The target is a coiled coil domain-containing protein from Balneolaceae.

Target sequence: MATREEYIEKLEAQLKEWNARIDKLQERANQESQELKEKANRKVARLKDKRSQLRDKLEKIKDSGEDAFEKIKVDAEVLWKDVKEGFAELQSILRE

Starting nanobody (VHH), numbered sequentially along the chain: QVQLVESGGGLVQPGGSLRLSCAASGFTLEKSEMNWVRQPPGKGLEWVSGIDNPFNLTTYADSVEGRFTIIRDNDKKMVYLQMTSLKTEDTAVYYCARYPNLDDDDDEEHEGQGTQVTVSS

Structure prediction before any mutation:
């Protein structure tokens, strides 16, 4: 099991990587037809929202004690799954 | 050069089991975010499972949680997807995917050719 401090460090790094990946995928989307661009941008918006919610959980972990960490971590991992699904949906649009 | 080669797909009855394999080469597997995604007939890609380097955190889509297990073997350069209690809804082409880490030198996204899983009575 990762310590709270290790979890904070790794989640921070992951959010940074995902933000950069979102930006790259959005740039690819901006090179598509108007219809595909609109579809992709809706998915980008949802993905950014989920990333933002996950960032909020990270900040709560930083502000909490060890007793609250495991509960917040469970919530964060749900959002983590949502981000993964969002990436797959966006990449599916851009493959077409 | 990065290569991902999926295998282990096939035809199986509902309730059956399969183990998919992904042979990985040309990159440091233990430092990479690895995922299984699938494409059901007539649909787009959907995420199935992932294993992330920072914690060996394994995650699963709700539809497969409790039935599928992702396994990474860094020594053998393999990623597996152990599937059990298969349903007709699991019918899809399954892809092993590497998503670039922007702190790495290699920023290209890669996936294999895919392996077909068909669940039918």
């Amino acid at each position: 099991m990762a310590t709270r401090e290790e979890y904070i460090e790794k989640l921070e790094a992951q959010l940074k990587e995902w933000n950069a990946r979102i930006d790259k995928l959005q740039e690819r989307a901006n090179q598509e037809s108007q219809e595909l661009k609109e579809k992709a941008n809706r998915k980008v918006a949802r993905l950014k929202d989920k990333r933002s919610q996950l960032r909020d959980k990270l900040e709560k972990i930083k502000d909490s004690g060890e007793d609250a960490f495991e509960k917040i971590k469970v919530d964060a991992e749900v959002l983590w799954k949502d981000v993964k699904e969002g990436f797959a949906e966006l990449q599916s649009i851009l493959r077409e | 050069q990065v290569q991902l080669v999926e295998s282990g797909g096939g035809l199986v009855q509902p309730g059956g089991s399969l183990r998919l394999s992904c042979a990985a080469s040309g990159f440091t597997l233990e430092k990479s975010e690895m995922n299984w995604v699938r494409q059901p007939p007539g649909k787009g890609l959907e995420w199935v499972s992932g294993i992330d380097n920072p914690f060996n955190l394994t995650t699963y889509a709700d539809s497969v949680e409790g039935r599928f297990t992702i396994i990474r073997d860094n020594d053998k350069k393999m990623v597996y997807l152990q599937m059990t209690s298969l349903k007709t809804e699991d019918t899809a082409v399954y892809y092993c995917a590497r998503y670039p880490n922007l702190d790495d030198d290699d920023d290209e996204e890669h996936e294999g050719q895919g392996t077909q899983v068909t669940v039918s009575s």

Computation, not experiment, underlies every structure and every effect on binding reported here.

## Candidate 1

Engineered into the starting design, which is the first reference, F to W at position 55 and T to Y at position 59 are predicted to loosen binding greatly. Binder F55 originally rests against target E6 and K10, while T59 grazes target W80, K81 and K84. The candidate has no reliable pose. Added bulk may be responsible, but neither change can be blamed alone.

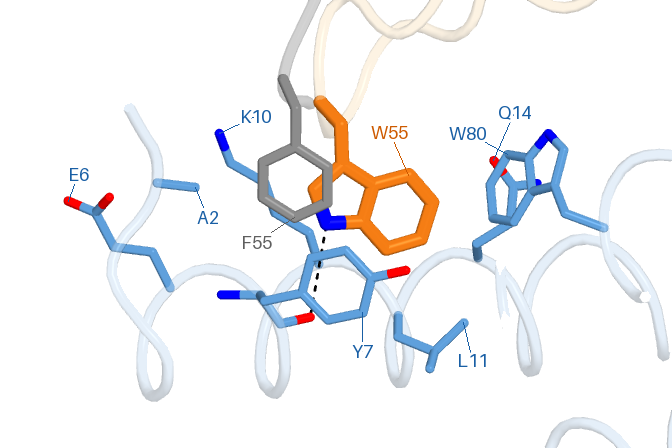
F to W at position 55, with the old side chain gray, the new one orange and target residues, including E6, K10 and W80, blue. These views use one predicted model apiece and draw its polar contacts as dashes; a bond that most other predictions lack is treated as absent in the text.

## Candidate 2

If the reference is changed by E to K at position 33 and P to S at position 100, it is expected to bind far less strongly. Binder E33 forms a salt bridge with target K84, whereas P100 has no stable partner. The candidate cannot be placed with confidence; repulsion between the lysines is a plausible cause, though the serine may contribute.

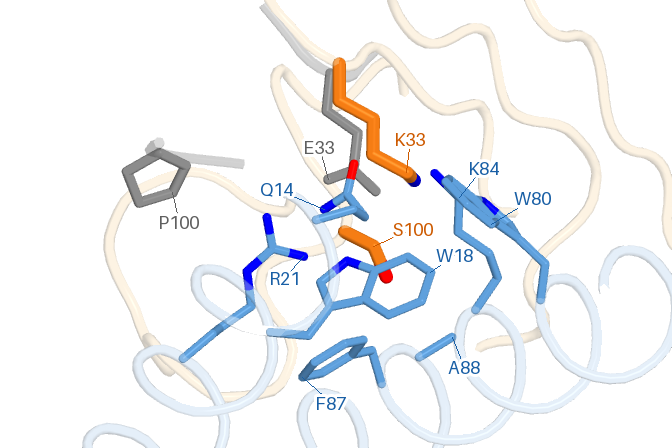
E to K at position 33 and P to S at position 100, overlaid on the earlier pose near target R21, K84 and F87.

## Candidate 3

With the reference as the baseline, T to D at position 59 lowers predicted affinity. The threonine only brushes the target, while the aspartate lies against target K81 and forms a salt bridge with it. Binder D62 and E65 already pair with that lysine, so another acid may crowd like charges for little return.

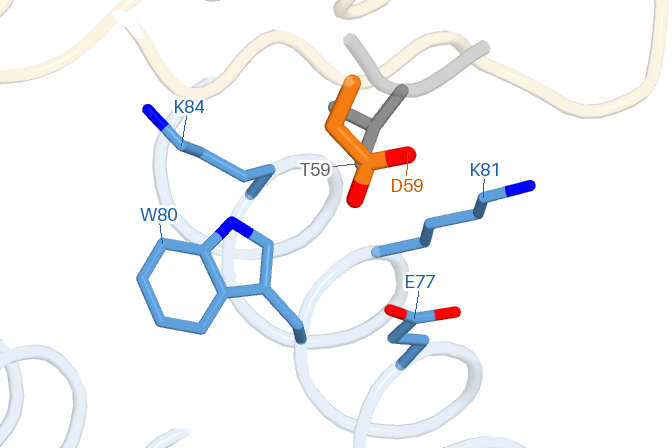
T to D at position 59, near target E77, W80, K81 and K84.

## Candidate 4

As long as D to R at position 103 is included, the binder is predicted to underperform the reference. The aspartate has no lasting contact, and the arginine scarcely reaches target R21. The pose shifts, bringing binder P100 against target K84 and F87 but breaking the hydrogen bonds from binder Y99 to target Q91 and from binder L102 to target E17. These losses may outweigh the new packing.

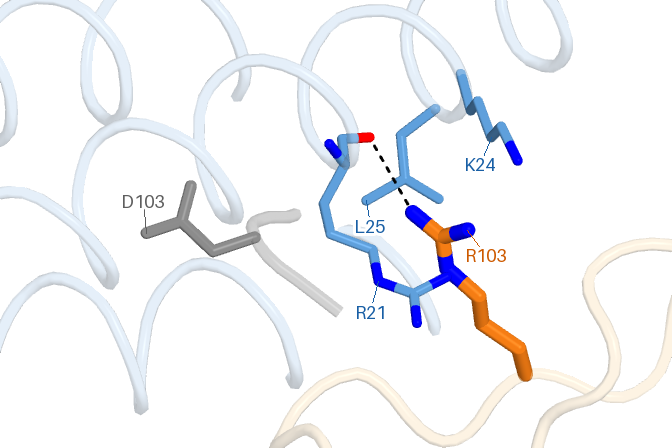
D to R at position 103, near target R21, K24 and L25, with the old binder overlaid on the new pose.

## Candidate 5

Introduced into the reference, L to K at position 102 roughly preserves predicted binding, and the leucine is retained. Both residues lie against target E17 and hydrogen-bond to it through the backbone, although only leucine touches target A20. A backbone bond needs no particular side chain, which may explain the tolerance.

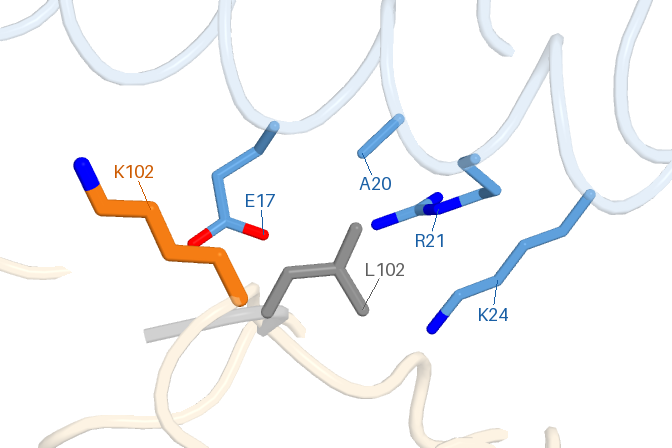
L to K at position 102, near target E17, A20, R21 and K24.

## Candidate 6

If the binder receives Y to W at position 99, it is expected to bind more strongly. Tyrosine contacts target R21 and hydrogen-bonds to Q91. Tryptophan gives up that bond but spans target R21, K84 and F87, suggesting that a broader ring suits this patch of aromatic and long side chains. The candidate becomes the reference.

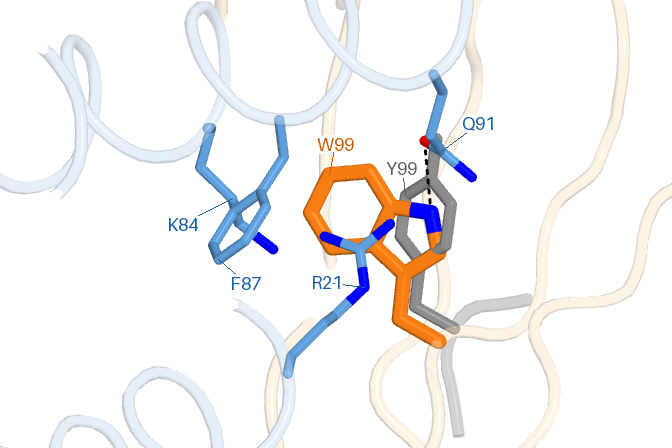
Y to W at position 99, near target R21, K84, F87 and Q91.

## Candidate 7

Against the new reference, E to L at position 33 with N to H at position 101 sharply lowers predicted affinity. Binder E33 hydrogen-bonds to target Q14 and W18 and pairs with K84, none of which a leucine side chain can do. The binder docks differently, with L33 on target R21 and residue 101 moving from target E17 to K84. A lost polar anchor is a likely cause, although the changes are not separated.

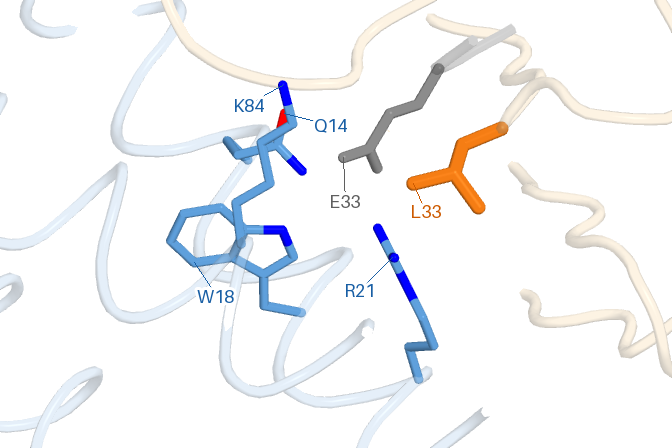
E to L at position 33, near target Q14, W18, R21 and K84.

## Candidate 8

With F to Y at position 55 and L to D at position 57 included, the binder is predicted to fall far short of the reference. Binder F55 and L57 cover target K10 and W80, respectively. In the candidate's different pose, Y55 meets target R28, and D57 touches target K24 and pairs with R28. Making both residues more polar may undermine the original packing.

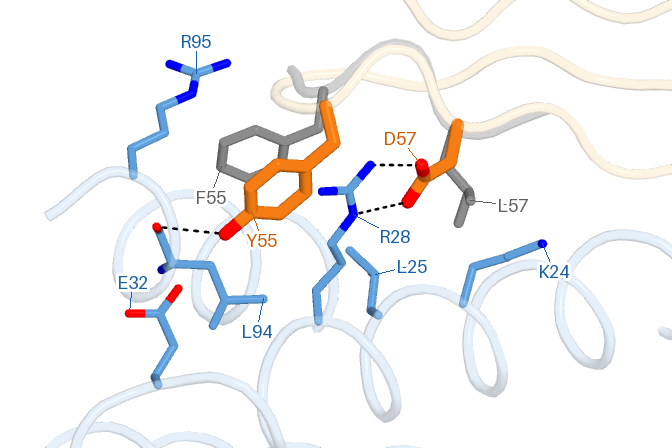
F to Y at position 55 and L to D at position 57, near target K24 and R28, with the old binder overlaid on the new pose.

## Candidate 9

Built into the reference, N to M at position 101 loosens modelled binding. Asparagine sits against target E17, whereas methionine reaches target L25, F87 and Q91 in a shifted pose. The hydrophobic gain apparently fails to repay the losses, which include the hydrogen bond from binder E33 to target W18 and the salt bridge from binder E65 to target K81.

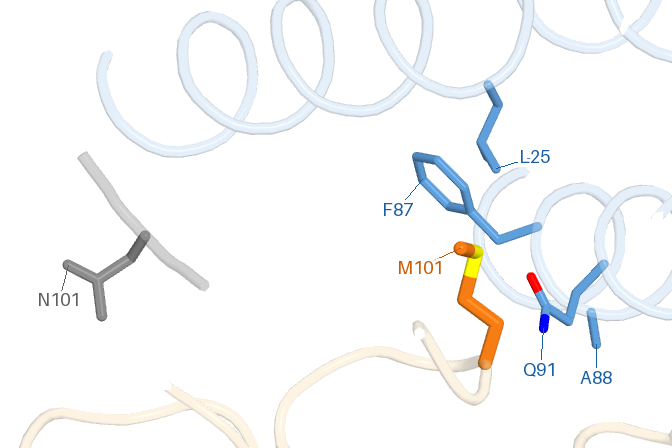
N to M at position 101, near target L25, F87 and Q91, with the old binder overlaid on the new pose.

## Candidate 10

If D to F at position 52 is introduced, the binder is expected to bind much less strongly. The aspartate touches and hydrogen-bonds to target W80 and forms a salt bridge with K84. No dependable pose emerges with phenylalanine, which can make neither polar bond and may be too large for the site.

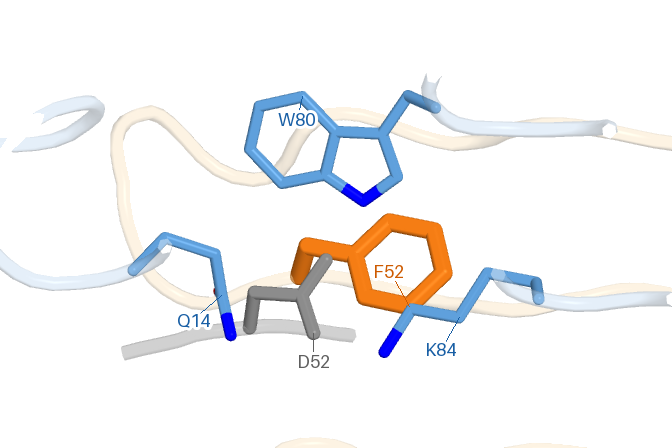
D to F at position 52, near target Q14, W80 and K84.

## Candidate 11

Relative to the reference, N to R at position 53 with P to F at position 54 raises predicted affinity. Previously, binder N53 only skims target Q14 and P54 has no consistent contact. Now R53 forms a salt bridge with target E17, and F54 lies along the target helix at A13, Q14 and E17. Engaging this surface seems to outweigh losses such as binder L57 leaving target W80. Both changes enter the reference.

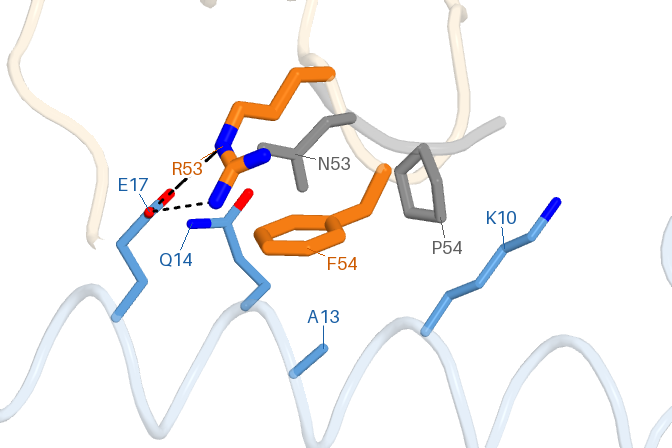
N to R at position 53 and P to F at position 54, near target K10, A13, Q14 and E17.

## Candidate 12

As long as it carries F to D at position 54, the binder is predicted to trail the reference. Aspartate loses the ring's contacts with target A13, Q14 and E17, and neighbouring binder F55 disengages from target L11 and W80. This suggests that the ring contributes in its own right.

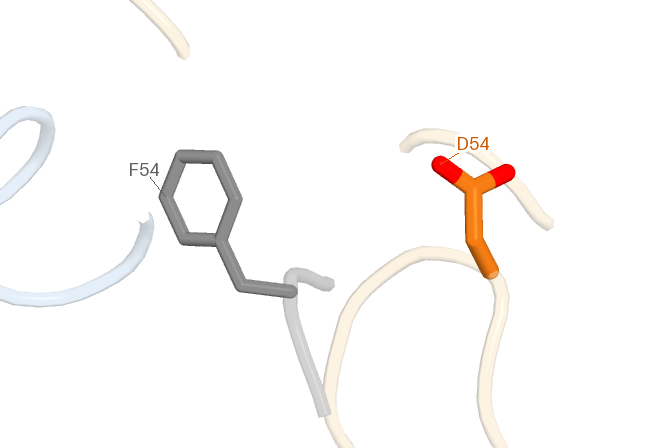
F to D at position 54, with the old binder overlaid on the new pose and no target residue close enough to draw.

## Candidate 13

Engineered into the reference, F to Y at position 54 leaves predicted binding about the same. Tyrosine keeps the ring's packing, touches target K10, and adds hydrogen bonds to target E17 and, through the backbone, to K10. These may merely replace bonds to water, leaving the ring as the useful feature. Phenylalanine stays.

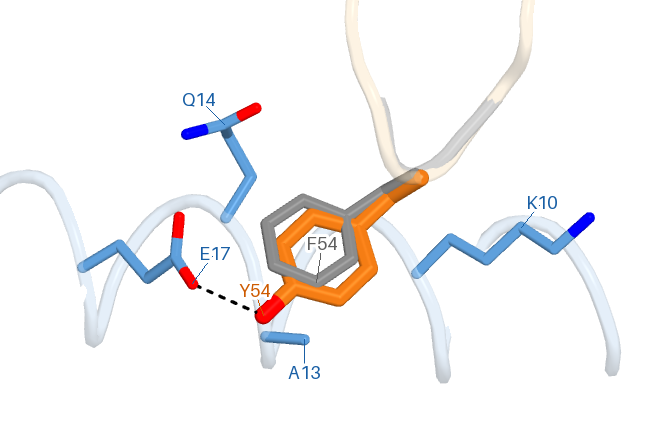
F to Y at position 54, near target K10, A13, Q14 and E17.

## Candidate 14

If the reference takes T to P at position 58, it is expected to bind more strongly. Neither residue makes a persistent contact with the target, so the contacts do not explain the gain. Proline might stiffen the adjoining loop. The change is carried forward.

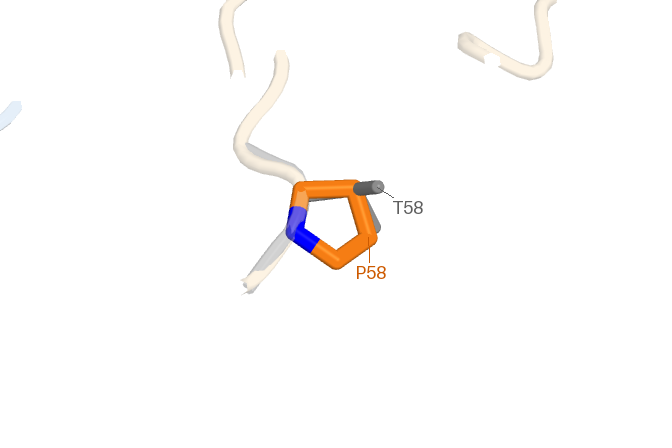
T to P at position 58, with no target residue close enough to draw.

## Candidate 15

With this reference as the baseline, W to Y at position 99 and L to W at position 102 lower computed affinity. Binder Y99 recovers its hydrogen bond to target Q91 but surrenders K84 and F87, while binder W102 keeps target K16 and E17 and loses A20. The result agrees with the earlier preference for tryptophan at 99, though position 102 may share the cost.

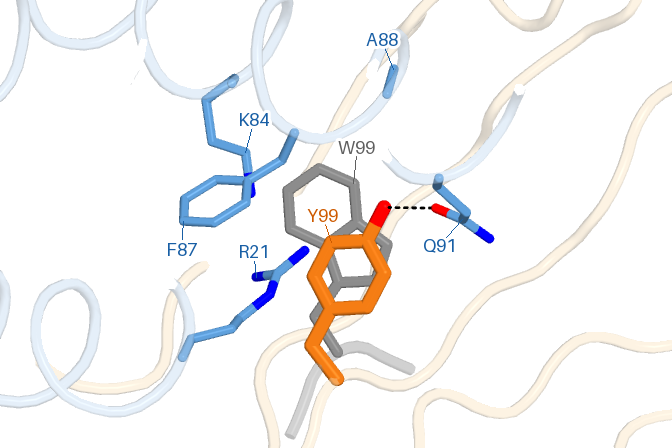
W to Y at position 99, near target R21, K84, F87 and Q91.

## Candidate 16

With E to Q at position 33 included, the binder is predicted to underperform the reference. Glutamine turns a like-charge approach to target E17 into a hydrogen bond but forfeits the salt bridge with target K84. Although binder D52 now pairs with that lysine, the charge at 33 appears worth its nearby repulsion.

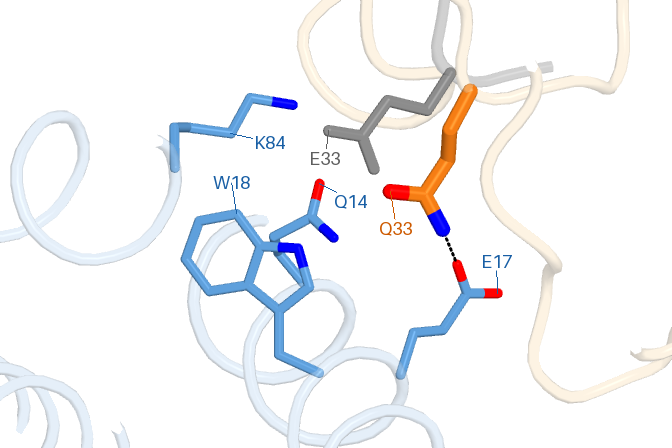
E to Q at position 33, near target Q14, E17, W18 and K84.

## Candidate 17

Placed in the reference, D to S at position 52 weakens predicted binding. Serine still touches target W80 and adds a hydrogen bond to Q14, while binder E109 loses its salt bridge with target R28. The local contacts offer no clear explanation, but a negative charge near target K84 may help even without a direct bridge.

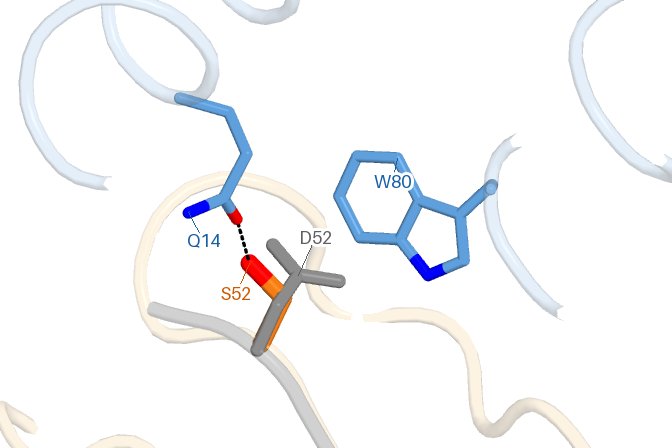
D to S at position 52, near target Q14 and W80.

## Candidate 18

If the binder is given F to Y at position 54 and F to L at position 55, it is expected to bind less strongly. Binder Y54 again hydrogen-bonds to target E17, while L55 retains target Y7, K10 and W80 but no longer reaches L11. Since the tyrosine alone is roughly neutral in candidate 13, the smaller leucine is the likelier cause.

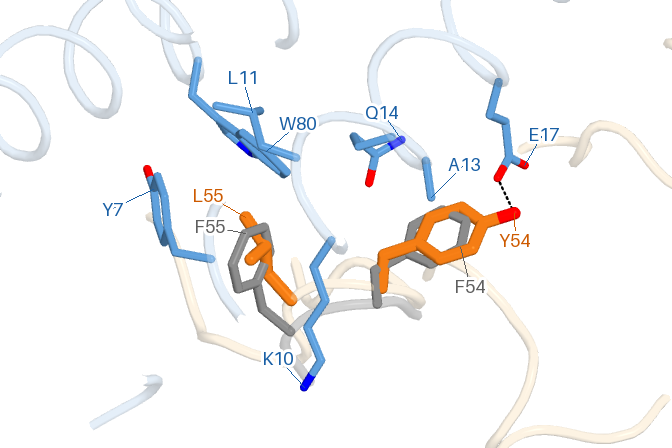
F to Y at position 54 and F to L at position 55, near target Y7, K10, L11, E17 and W80.

## Candidate 19

Compared with the reference, N to D at position 35 with E to L at position 109 raises predicted affinity. Binder D35 replaces a hydrogen bond to target K84 with a salt bridge. Binder L109 stays against target Q91 but drops the glutamate's bridges to target R21 and R28, and binder E33 now pairs with R21. Better charge pairing may explain the gain, although neither change is tested alone. Both are kept.

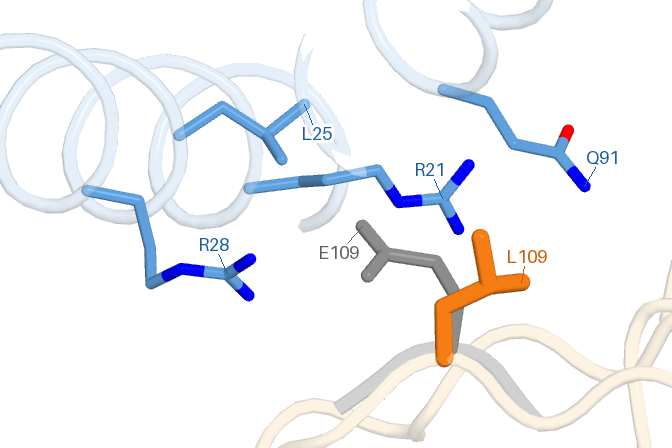
E to L at position 109, near target R21, L25, R28 and Q91.

## The resulting design

Candidate 19 is the best overall, with far stronger predicted binding than the starting design. It differs from the start by carrying D35, R53, F54, P58, W99 and L109.

Final sequence: QVQLVESGGGLVQPGGSLRLSCAASGFTLEKSEMDWVRQPPGKGLEWVSGIDRFFNLPTYADSVEGRFTIIRDNDKKMVYLQMTSLKTEDTAVYYCARWPNLDDDDDELHEGQGTQVTVSS

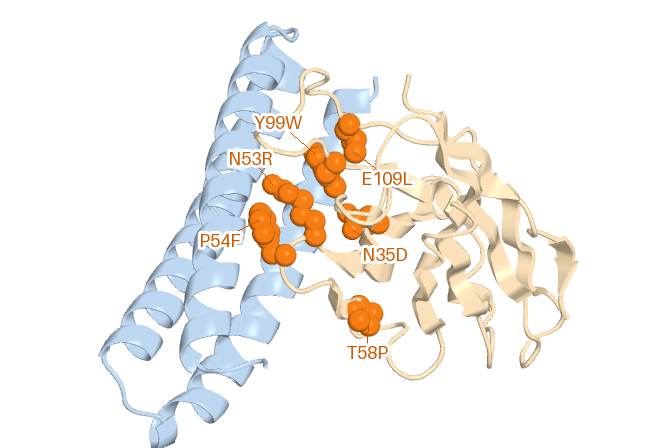
The whole final complex, with the target pale blue, the binder pale orange and side chains that differ from the start as orange spheres.

The predictions favor a binder that meets this helical target's basic residues with well-placed acids: E33 and D35 at target K84, D62 and E65 at target K81, and E111 at target R95. Beside target W80, binder position 52 does better with aspartate than with serine or phenylalanine.

They also favor aromatic packing, with phenylalanine or tyrosine at 54 over target A13, Q14 and E17, phenylalanine at 55 against target L11 and W80, and tryptophan at 99 against target R21 and F87. Binder L45 and W47 supply further packing but are never varied. Proline helps at 58, position 102 accepts leucine or lysine, and binder R53 and L109 are supported only as members of pairs.

The predictions disfavor removing the charge at 33 or 52, placing aspartate at 54 or 59, and introducing methionine at 101 or arginine at 103, where new contacts come with a shifted pose and the loss of established polar bonds.